Engineer: A tryptophan on a helix marks this site on the ImmA/IrrE family metallo-endopeptidase from Brevundimonas diminuta.

The target sequence is: MPMKPRKDSLTIIKDHWDQMPVPVEKIAAEIGLGPVYEAMPEGISGAIRRKPDGDYEIVVNSLQGVQRQRFTIAHEIGHYIYHRDLLGRGTGDTLAFRAEGTRYPNPHIGPREEREANAVAANMLMPTHHIKALKAEGVTDPSAMAKRLGVSTPAMRIKLGLPPYPDLFG

The starting 82-residue minibinder is: SEDGVTPEELEEGKAAARKYFRRNGVKEDELDRAVELLRKLWREHKRETGDEKLTFKDYLDRFEFSEEVDRTLDEIIREVRK

The two are predicted to dock like this:
């Protein structure tokens, strides 16, 4: 499991967590993480980087669709909260972008930390209480839920315990 | 105290867990049982990891964003409704 989270960041998330869709851009801004939007090659989603003043900011690829941008922001918030002591270490801690949006070459962030950040993003954007509220409204189709929550349909299906690409199970 | 934390820390965790479960559709007459089930999972986690100082509140915060949250919540709800 991730390290102990920062208390004030969790308070900010929980203050907005009942809004649908979850306003992840506003959350990032209130924590003090930007985001800033910059054009990047297709396949690069963004990163969290250290600013000259020593604080952090999230950089998001302005050319990607909104659902991917929102997931990227939530993912980087996860790193800020749960992997923060791994960020900003040493002279090589300035984050580099990679194709397909993968964060390298930070040697302290590995596959476990990436899985944990993805879980944080999924739970931030698709909390159980929104899923239950949508079902109570009669919204049960994963694509319709995804639209309401501002996420991709495959992400929504994974959250619901369904195959992300249902044509494989015909 | 009993779980290696202060009584105040334990009660803080129980209050946070009640709020979490209420938010997620657990009924008022189910809350005590749901909280106790989550408390058992917290104790198991401490034994498995050796992290004796992890408070119930800290565990809950980590649990809410974990990979297993949905499955575990469903299991707790099913158990309290038996």
């Amino acid at each position: 499991m991730p390290m102990k989270p920062r208390k004030d960041s969790l308070t900010i998330i929980k203050d907005h967590w009942d809004q649908m869709p979850v306003p992840v851009e506003k959350i990032a801004a209130e924590i003090g993480l930007g985001p800033v939007y910059e054009a990047m090659p297709e396949g690069i989603s963004g990163a969290i980087r250290r600013k000259p003043d020593g604080d952090y900011e999230i950089v998001v690829n302005s050319l990607q669709g909104v659902q991917r941008q929102r997931f990227t922001i939530a993912h980087e918030i996860g790193h800020y909260i749960y992997h923060r002591d791994l960020l900003g270490r040493g002279t090589g801690d300035t984050l580099a972008f990679r194709a397909e949006g993968t964060r390298y070459p930070n040697p302290h962030i590995g596959p476990r930390e990436e899985r944990e950040a993805n879980a944080v993003a999924a739970n931030m954007l698709m909390p159980t209480h929104h899923i239950k509220a949508l079902k109570a409204e009669g919204v049960t189709d994963p694509s319709a839920m995804a639209k309401r929550l501002g996420v991709s349909t495959p992400a929504m299906r994974i959250k619901l315990g369904l195959p992300p690409y249902p044509d494989l199970f015909g | 105290s009993e779980d290696g934390v202060t009584p105040e820390e334990l009660e803080e965790g129980k209050a946070a867990a009640r709020k979490y479960f209420r938010r997620n559709g657990v009924k008022e007459d189910e809350l005590d049982r749901a909280v106790e089930l989550l408390r058992k999972l917290w104790r198991e986690h401490k034994r498995e990891t050796g992290d004796e100082k992890l408070t119930f509140k800290d565990y809950l915060d980590r649990f809410e964003f974990s990979e297993e949250v949905d499955r575990t919540l469903d299991e707790i709800i099913r158990e309290v409704r038996k």

Analyst: That binder is our first reference, and any mutant that beats the reference replaces it. All structures and outcomes here are computed predictions, plausible but unverified.

Engineer: Is Asp58→Glu, in binder helix 3, bad news for binding?

Analyst: No, the prediction is neither good nor bad. Neither acid keeps a steady hold on the target. Binder Leu73 loses its contact with target Thr128, at no apparent cost. The reference stays.

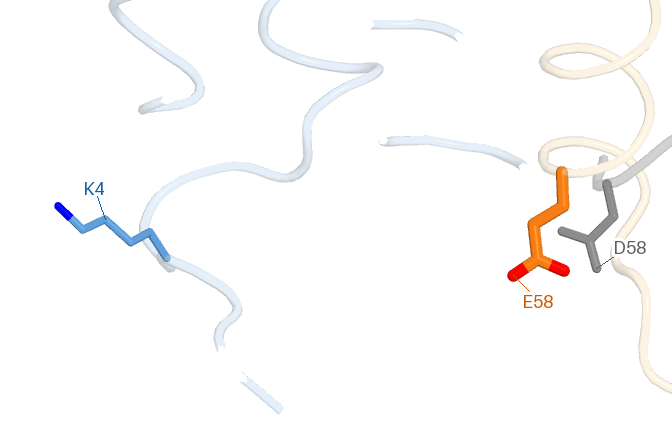
Asp58→Glu, with the old side chain in gray, the new one in orange and target Lys4 in blue. Each close-up shows one of several predicted models, with close polar atoms joined by dashes; the text goes by what most predictions agree on, which may be fewer bonds.

Engineer: I'm deciding whether to order Arg23→Trp, in helix 1. Does it bind better or worse?

Analyst: Far worse; predicted binding drops sharply. Arginine forms a salt bridge with target Asp18 and rests against target His129. The mutant has no reliable pose, but tryptophan lacks the positive charge for that bridge, which may be the problem.

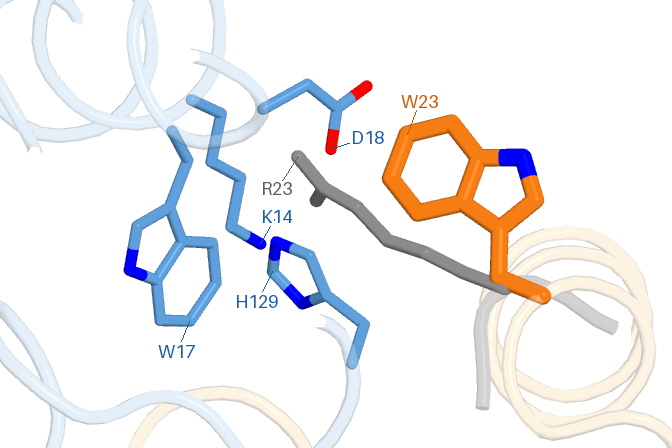
Arg23→Trp laid onto the reference pose, with target Trp17, Asp18 and His129.

Engineer: I need a binder at least as good as the reference. Does Phe65→Thr, in helix 3, clear that bar?

Analyst: No, it is predicted to fall far short. The phenylalanine nestles among target Leu10, Trp17, Val120 and Met124. Threonine is probably too small and polar for this hydrophobic patch, and the mutant cannot be placed with confidence.

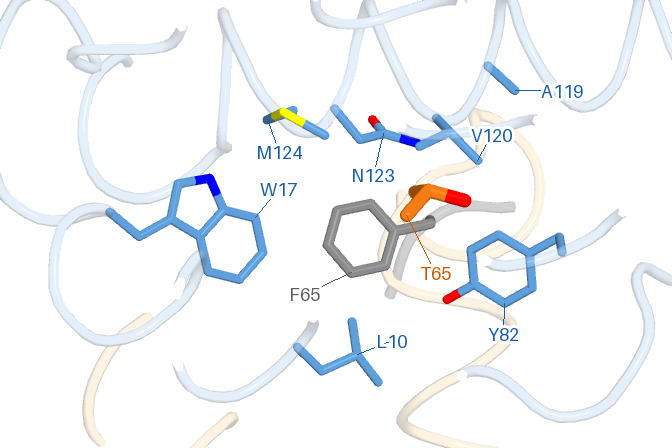
Phe65→Thr laid onto the reference pose, with target Leu10, Trp17, Val120 and Met124.

Engineer: Is Asn24→Asp, in helix 1, bad news?

Analyst: Yes, very bad news for predicted binding. Asparagine hydrogen-bonds to the backbone of target His129, while the mutant's placement is uncertain. Aspartate has nearly the same shape, which suggests that a negative charge is unwelcome here.

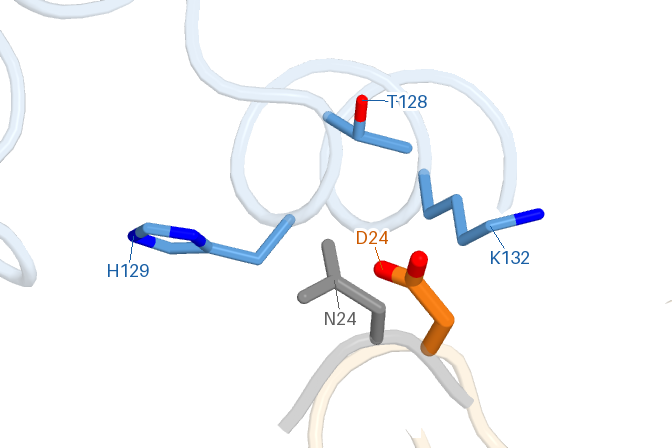
Asn24→Asp laid onto the reference pose, with target Thr128, His129 and Lys132.

Engineer: Does Glu68→Ala, in helix 4, bind better or worse?

Analyst: Neither; expected binding is about the same. Neither residue engages the target steadily, and binder Leu73 again slips off target Thr128. We keep the glutamate.

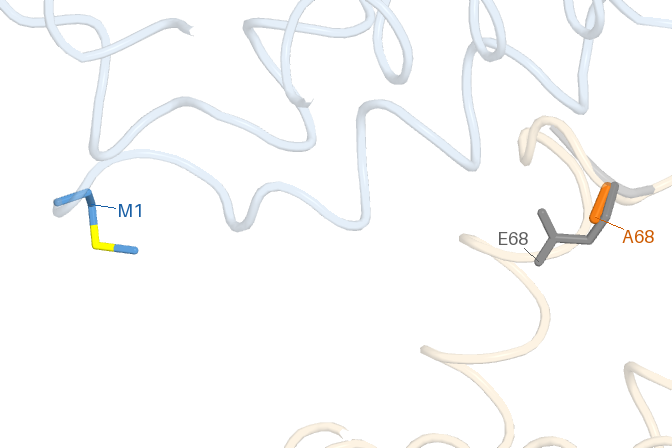
Glu68→Ala, shown with target Met1.

Engineer: Does His45→Lys, in helix 2, at least match the reference?

Analyst: Yes, and it is predicted to surpass it, so this mutant becomes the reference. Neither side chain has a lasting target contact, which leaves the gain unexplained.

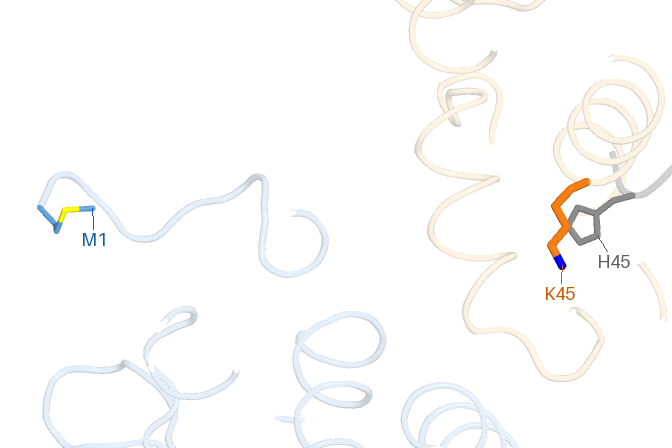
His45→Lys, shown with target Met1.

Engineer: Does Glu64→His, in helix 3, spell trouble?

Analyst: Yes, modelled binding is far worse. Glutamate pairs with target Lys14 and lies against target Trp17. With histidine no dependable pose emerges, so it is unclear whether the lost contacts or the new ring cause the drop.

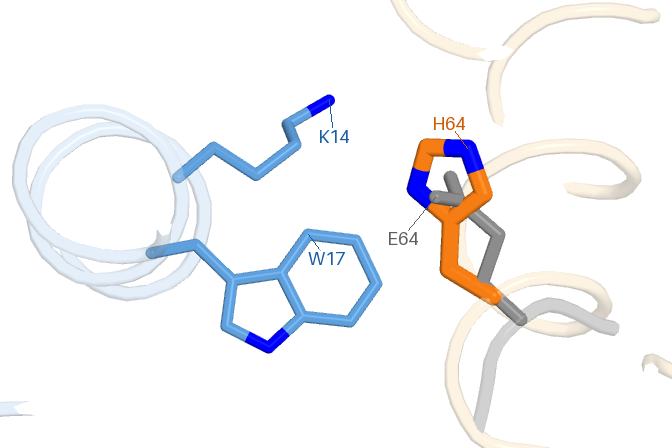
Glu64→His, shown with target Lys14 and Trp17.

Engineer: If I order Arg23→Ser, do I get better or worse binding?

Analyst: Worse; predicted binding drops. Serine only grazes target Lys132, giving up arginine's contacts with target Asp18 and His129. Both a bulky and a small neutral replacement lose ground, so a long, positive side chain seems to matter.

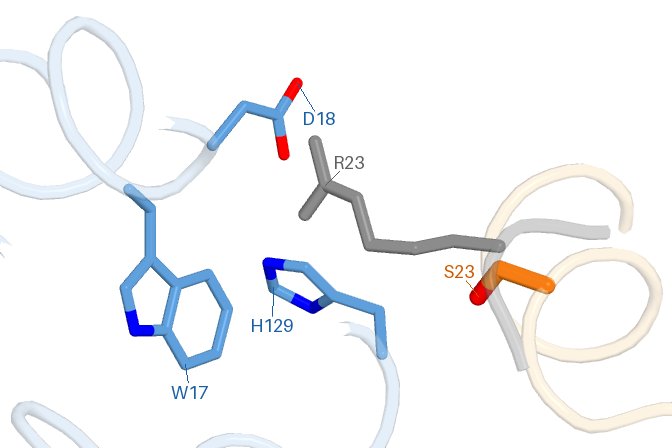
Arg23→Ser, shown with target Trp17, Asp18 and His129.

Engineer: Does Asn24→Val clear the bar the reference sets?

Analyst: Yes, it exceeds it in the predictions and is carried forward. In the reference, asparagine now only brushes target Thr128, His129 and Lys132, whereas valine settles against Thr128. A compact nonpolar group plausibly suits that threonine's methyl better than an amide or acid does.

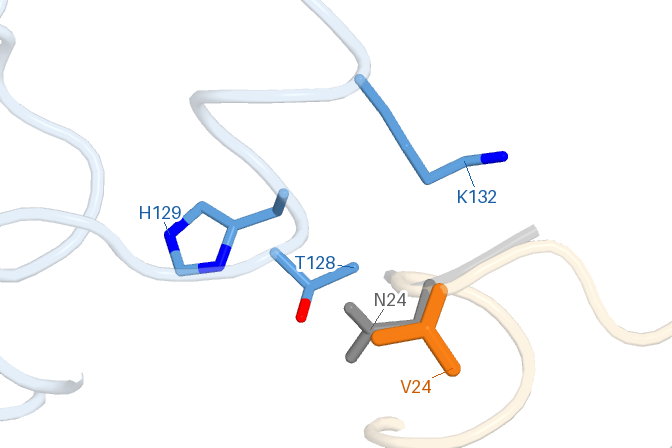
Asn24→Val, shown with target Thr128, His129 and Lys132.

Engineer: Is Glu67→Trp, in the loop between helices 3 and 4, bad news?

Analyst: No, it's good news for predicted binding, and it joins the reference. Glutamate makes a salt bridge with target Arg115 and touches target Ala119. Tryptophan hydrogen-bonds to that arginine's backbone and spreads over target Arg115, Asn118, Ala119, Ala122 and Ile158. The indole's broad packing probably outweighs the lost charge pair.

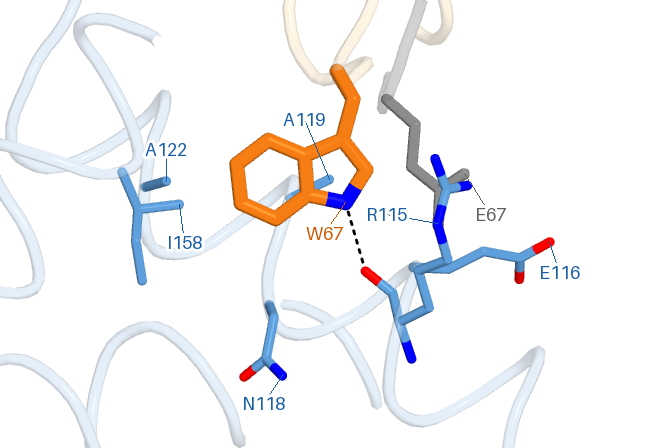
Glu67→Trp, shown with target Arg115, Asn118, Ala119, Ala122 and Ile158.

Engineer: I'm considering Asp61→Lys, in helix 3. Better or worse?

Analyst: Much worse; computed binding falls steeply. Aspartate leans on target Leu10 and pairs with target Lys14. Lysine touches both, but trades that salt bridge for one with target Asp8 and a hydrogen bond to target Thr11.

Its neighbours shift too. Binder Arg62 loses a salt bridge with target Glu116 and meets target Leu10 and Tyr82, while binder Phe65 leaves target Val120 and Asn123 and picks up Ile13. The new contacts apparently cannot replace the old.

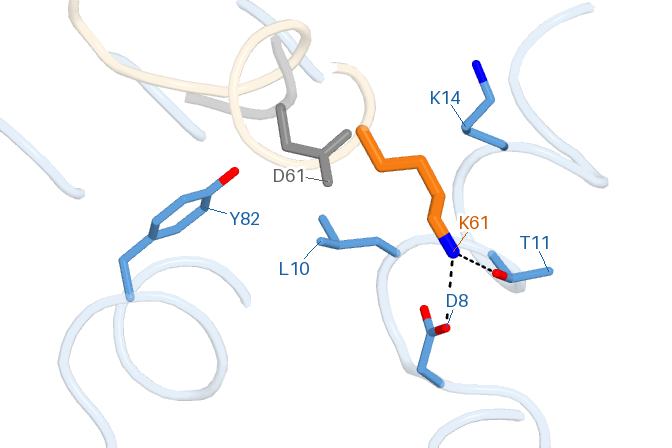
Asp61→Lys, shown with target Asp8, Leu10, Thr11 and Lys14.

Engineer: Is Glu64→Leu at least as good as the reference?

Analyst: Yes, it is predicted to match it, so the reference is unchanged. Leucine loses the bridge to target Lys14 but stays against target Trp17, and binder Phe65 adds target Ile13. This bridge therefore looks dispensable, and histidine's trouble may be a poor fit beside Trp17.

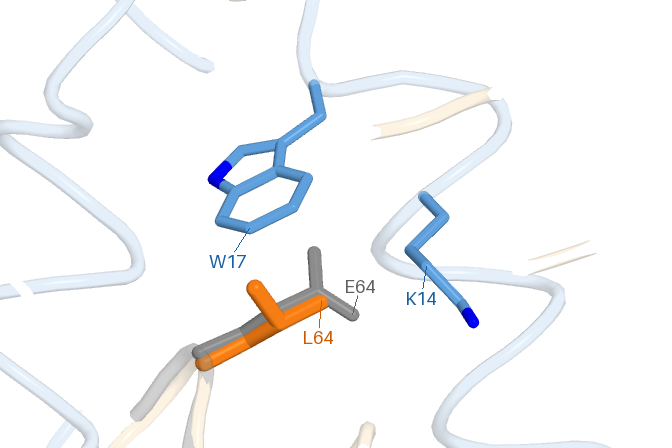
Glu64→Leu, shown with target Lys14 and Trp17.

Engineer: Does Asp61→Leu hurt binding?

Analyst: Yes, the predicted loss is large. Leucine lies against target Leu10 and Lys14 with no salt bridge, and binder Arg62 and Phe65 shift just as they do with lysine. Removing the charge and reversing it are both costly, suggesting that this acid's pairing with Lys14 keeps helix 3 seated.

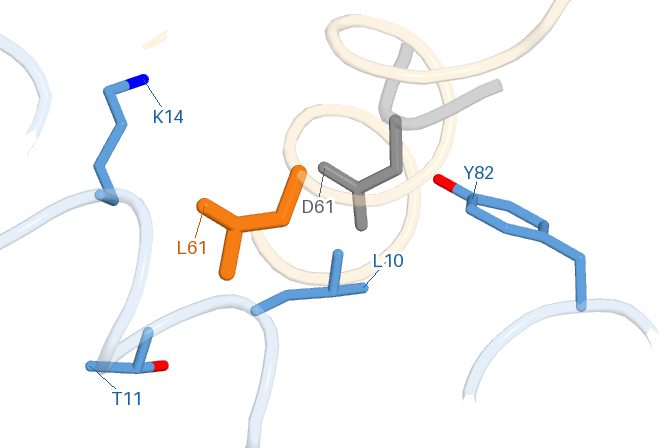
Asp61→Leu, shown with target Leu10, Thr11, Lys14 and Tyr82.

Engineer: Would Phe65→Asn bind better or worse?

Analyst: Far worse, by prediction, with no trustworthy pose. In the reference, phenylalanine contacts target Leu10, Trp17, Val120, Asn123 and Met124. Like threonine, asparagine presumably lacks the nonpolar bulk to cover them.

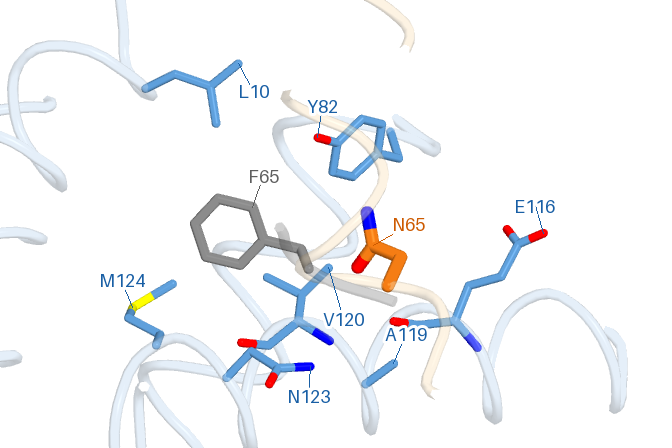
Phe65→Asn laid onto the reference pose, with target Leu10, Val120, Asn123 and Met124.

Engineer: Does Asp70→Thr, in helix 4, measure up to the reference?

Analyst: No, expected binding falls far short. Aspartate hydrogen-bonds to target Thr128 and forms a salt bridge with target Lys159. How the mutant sits is unresolved, but threonine is neutral, so the missing charge is a likely cause.

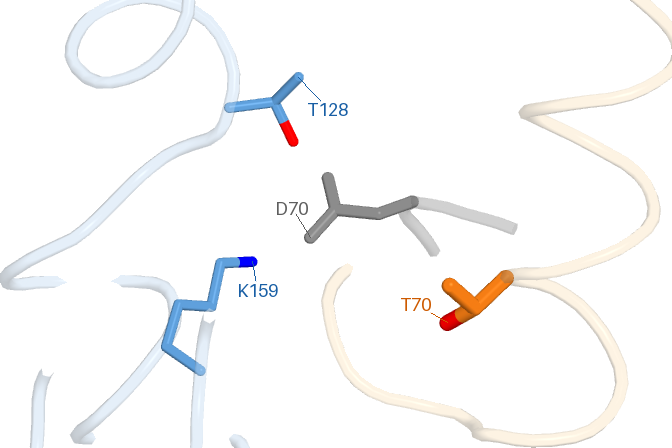
Asp70→Thr laid onto the reference pose, with target Thr128 and Lys159.

Engineer: Is Thr6→Ser + Phe63→Leu, in a loop and helix 3 respectively, bad news?

Analyst: No, predicted binding improves, and both mutations are kept. Neither position touches the target steadily before or after, and binder Arg62 loses its bridge to target Glu116. The contacts don't account for the gain, and neither mutation can be credited alone.

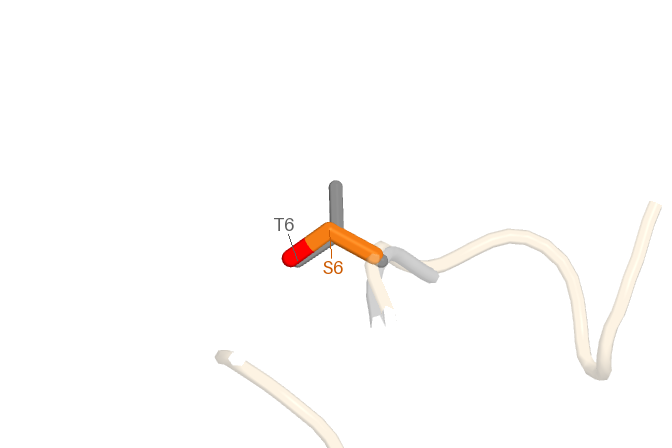
Thr6→Ser, with no target residue near enough to draw.

Engineer: Which design comes out best overall?

Analyst: The one carrying Thr6→Ser + Asn24→Val + His45→Lys + Phe63→Leu + Glu67→Trp. It is predicted to bind far better than the start, with a confidently modelled interface.

Its sequence is: SEDGVSPEELEEGKAAARKYFRRVGVKEDELDRAVELLRKLWREKKRETGDEKLTFKDYLDRLEFSWEVDRTLDEIIREVRK

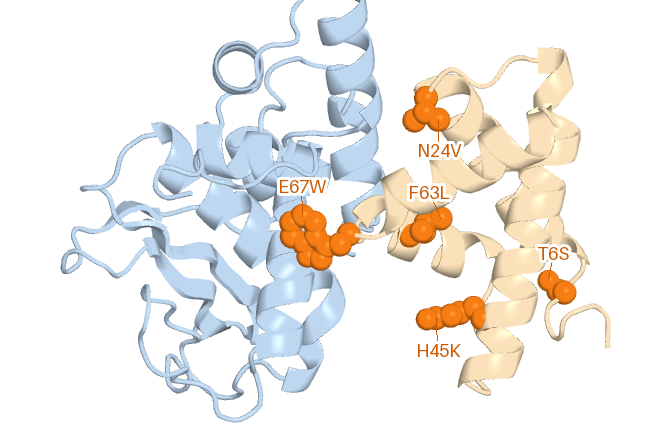
The whole final complex, with the target pale blue, the binder pale orange and side chains that differ from the start as orange spheres.

Engineer: So what does this target want from a binder?

Analyst: The predictions favor two large aromatic side chains: binder Phe65 on the hydrophobic patch around target Trp17, and binder Trp67 across target Arg115, Ala119, Ala122 and Ile158. They also favor three charge pairs, joining binder Arg23, Asp61 and Asp70 to target Asp18, Lys14 and Lys159 respectively. Binder position 24 does best with a compact nonpolar residue against target Thr128, and position 64 accepts glutamate or leucine against target Trp17.

On the binder, they argue against small polar residues at 65, aspartate at 24, histidine at 64, and giving up the charge at 23, 61 or 70.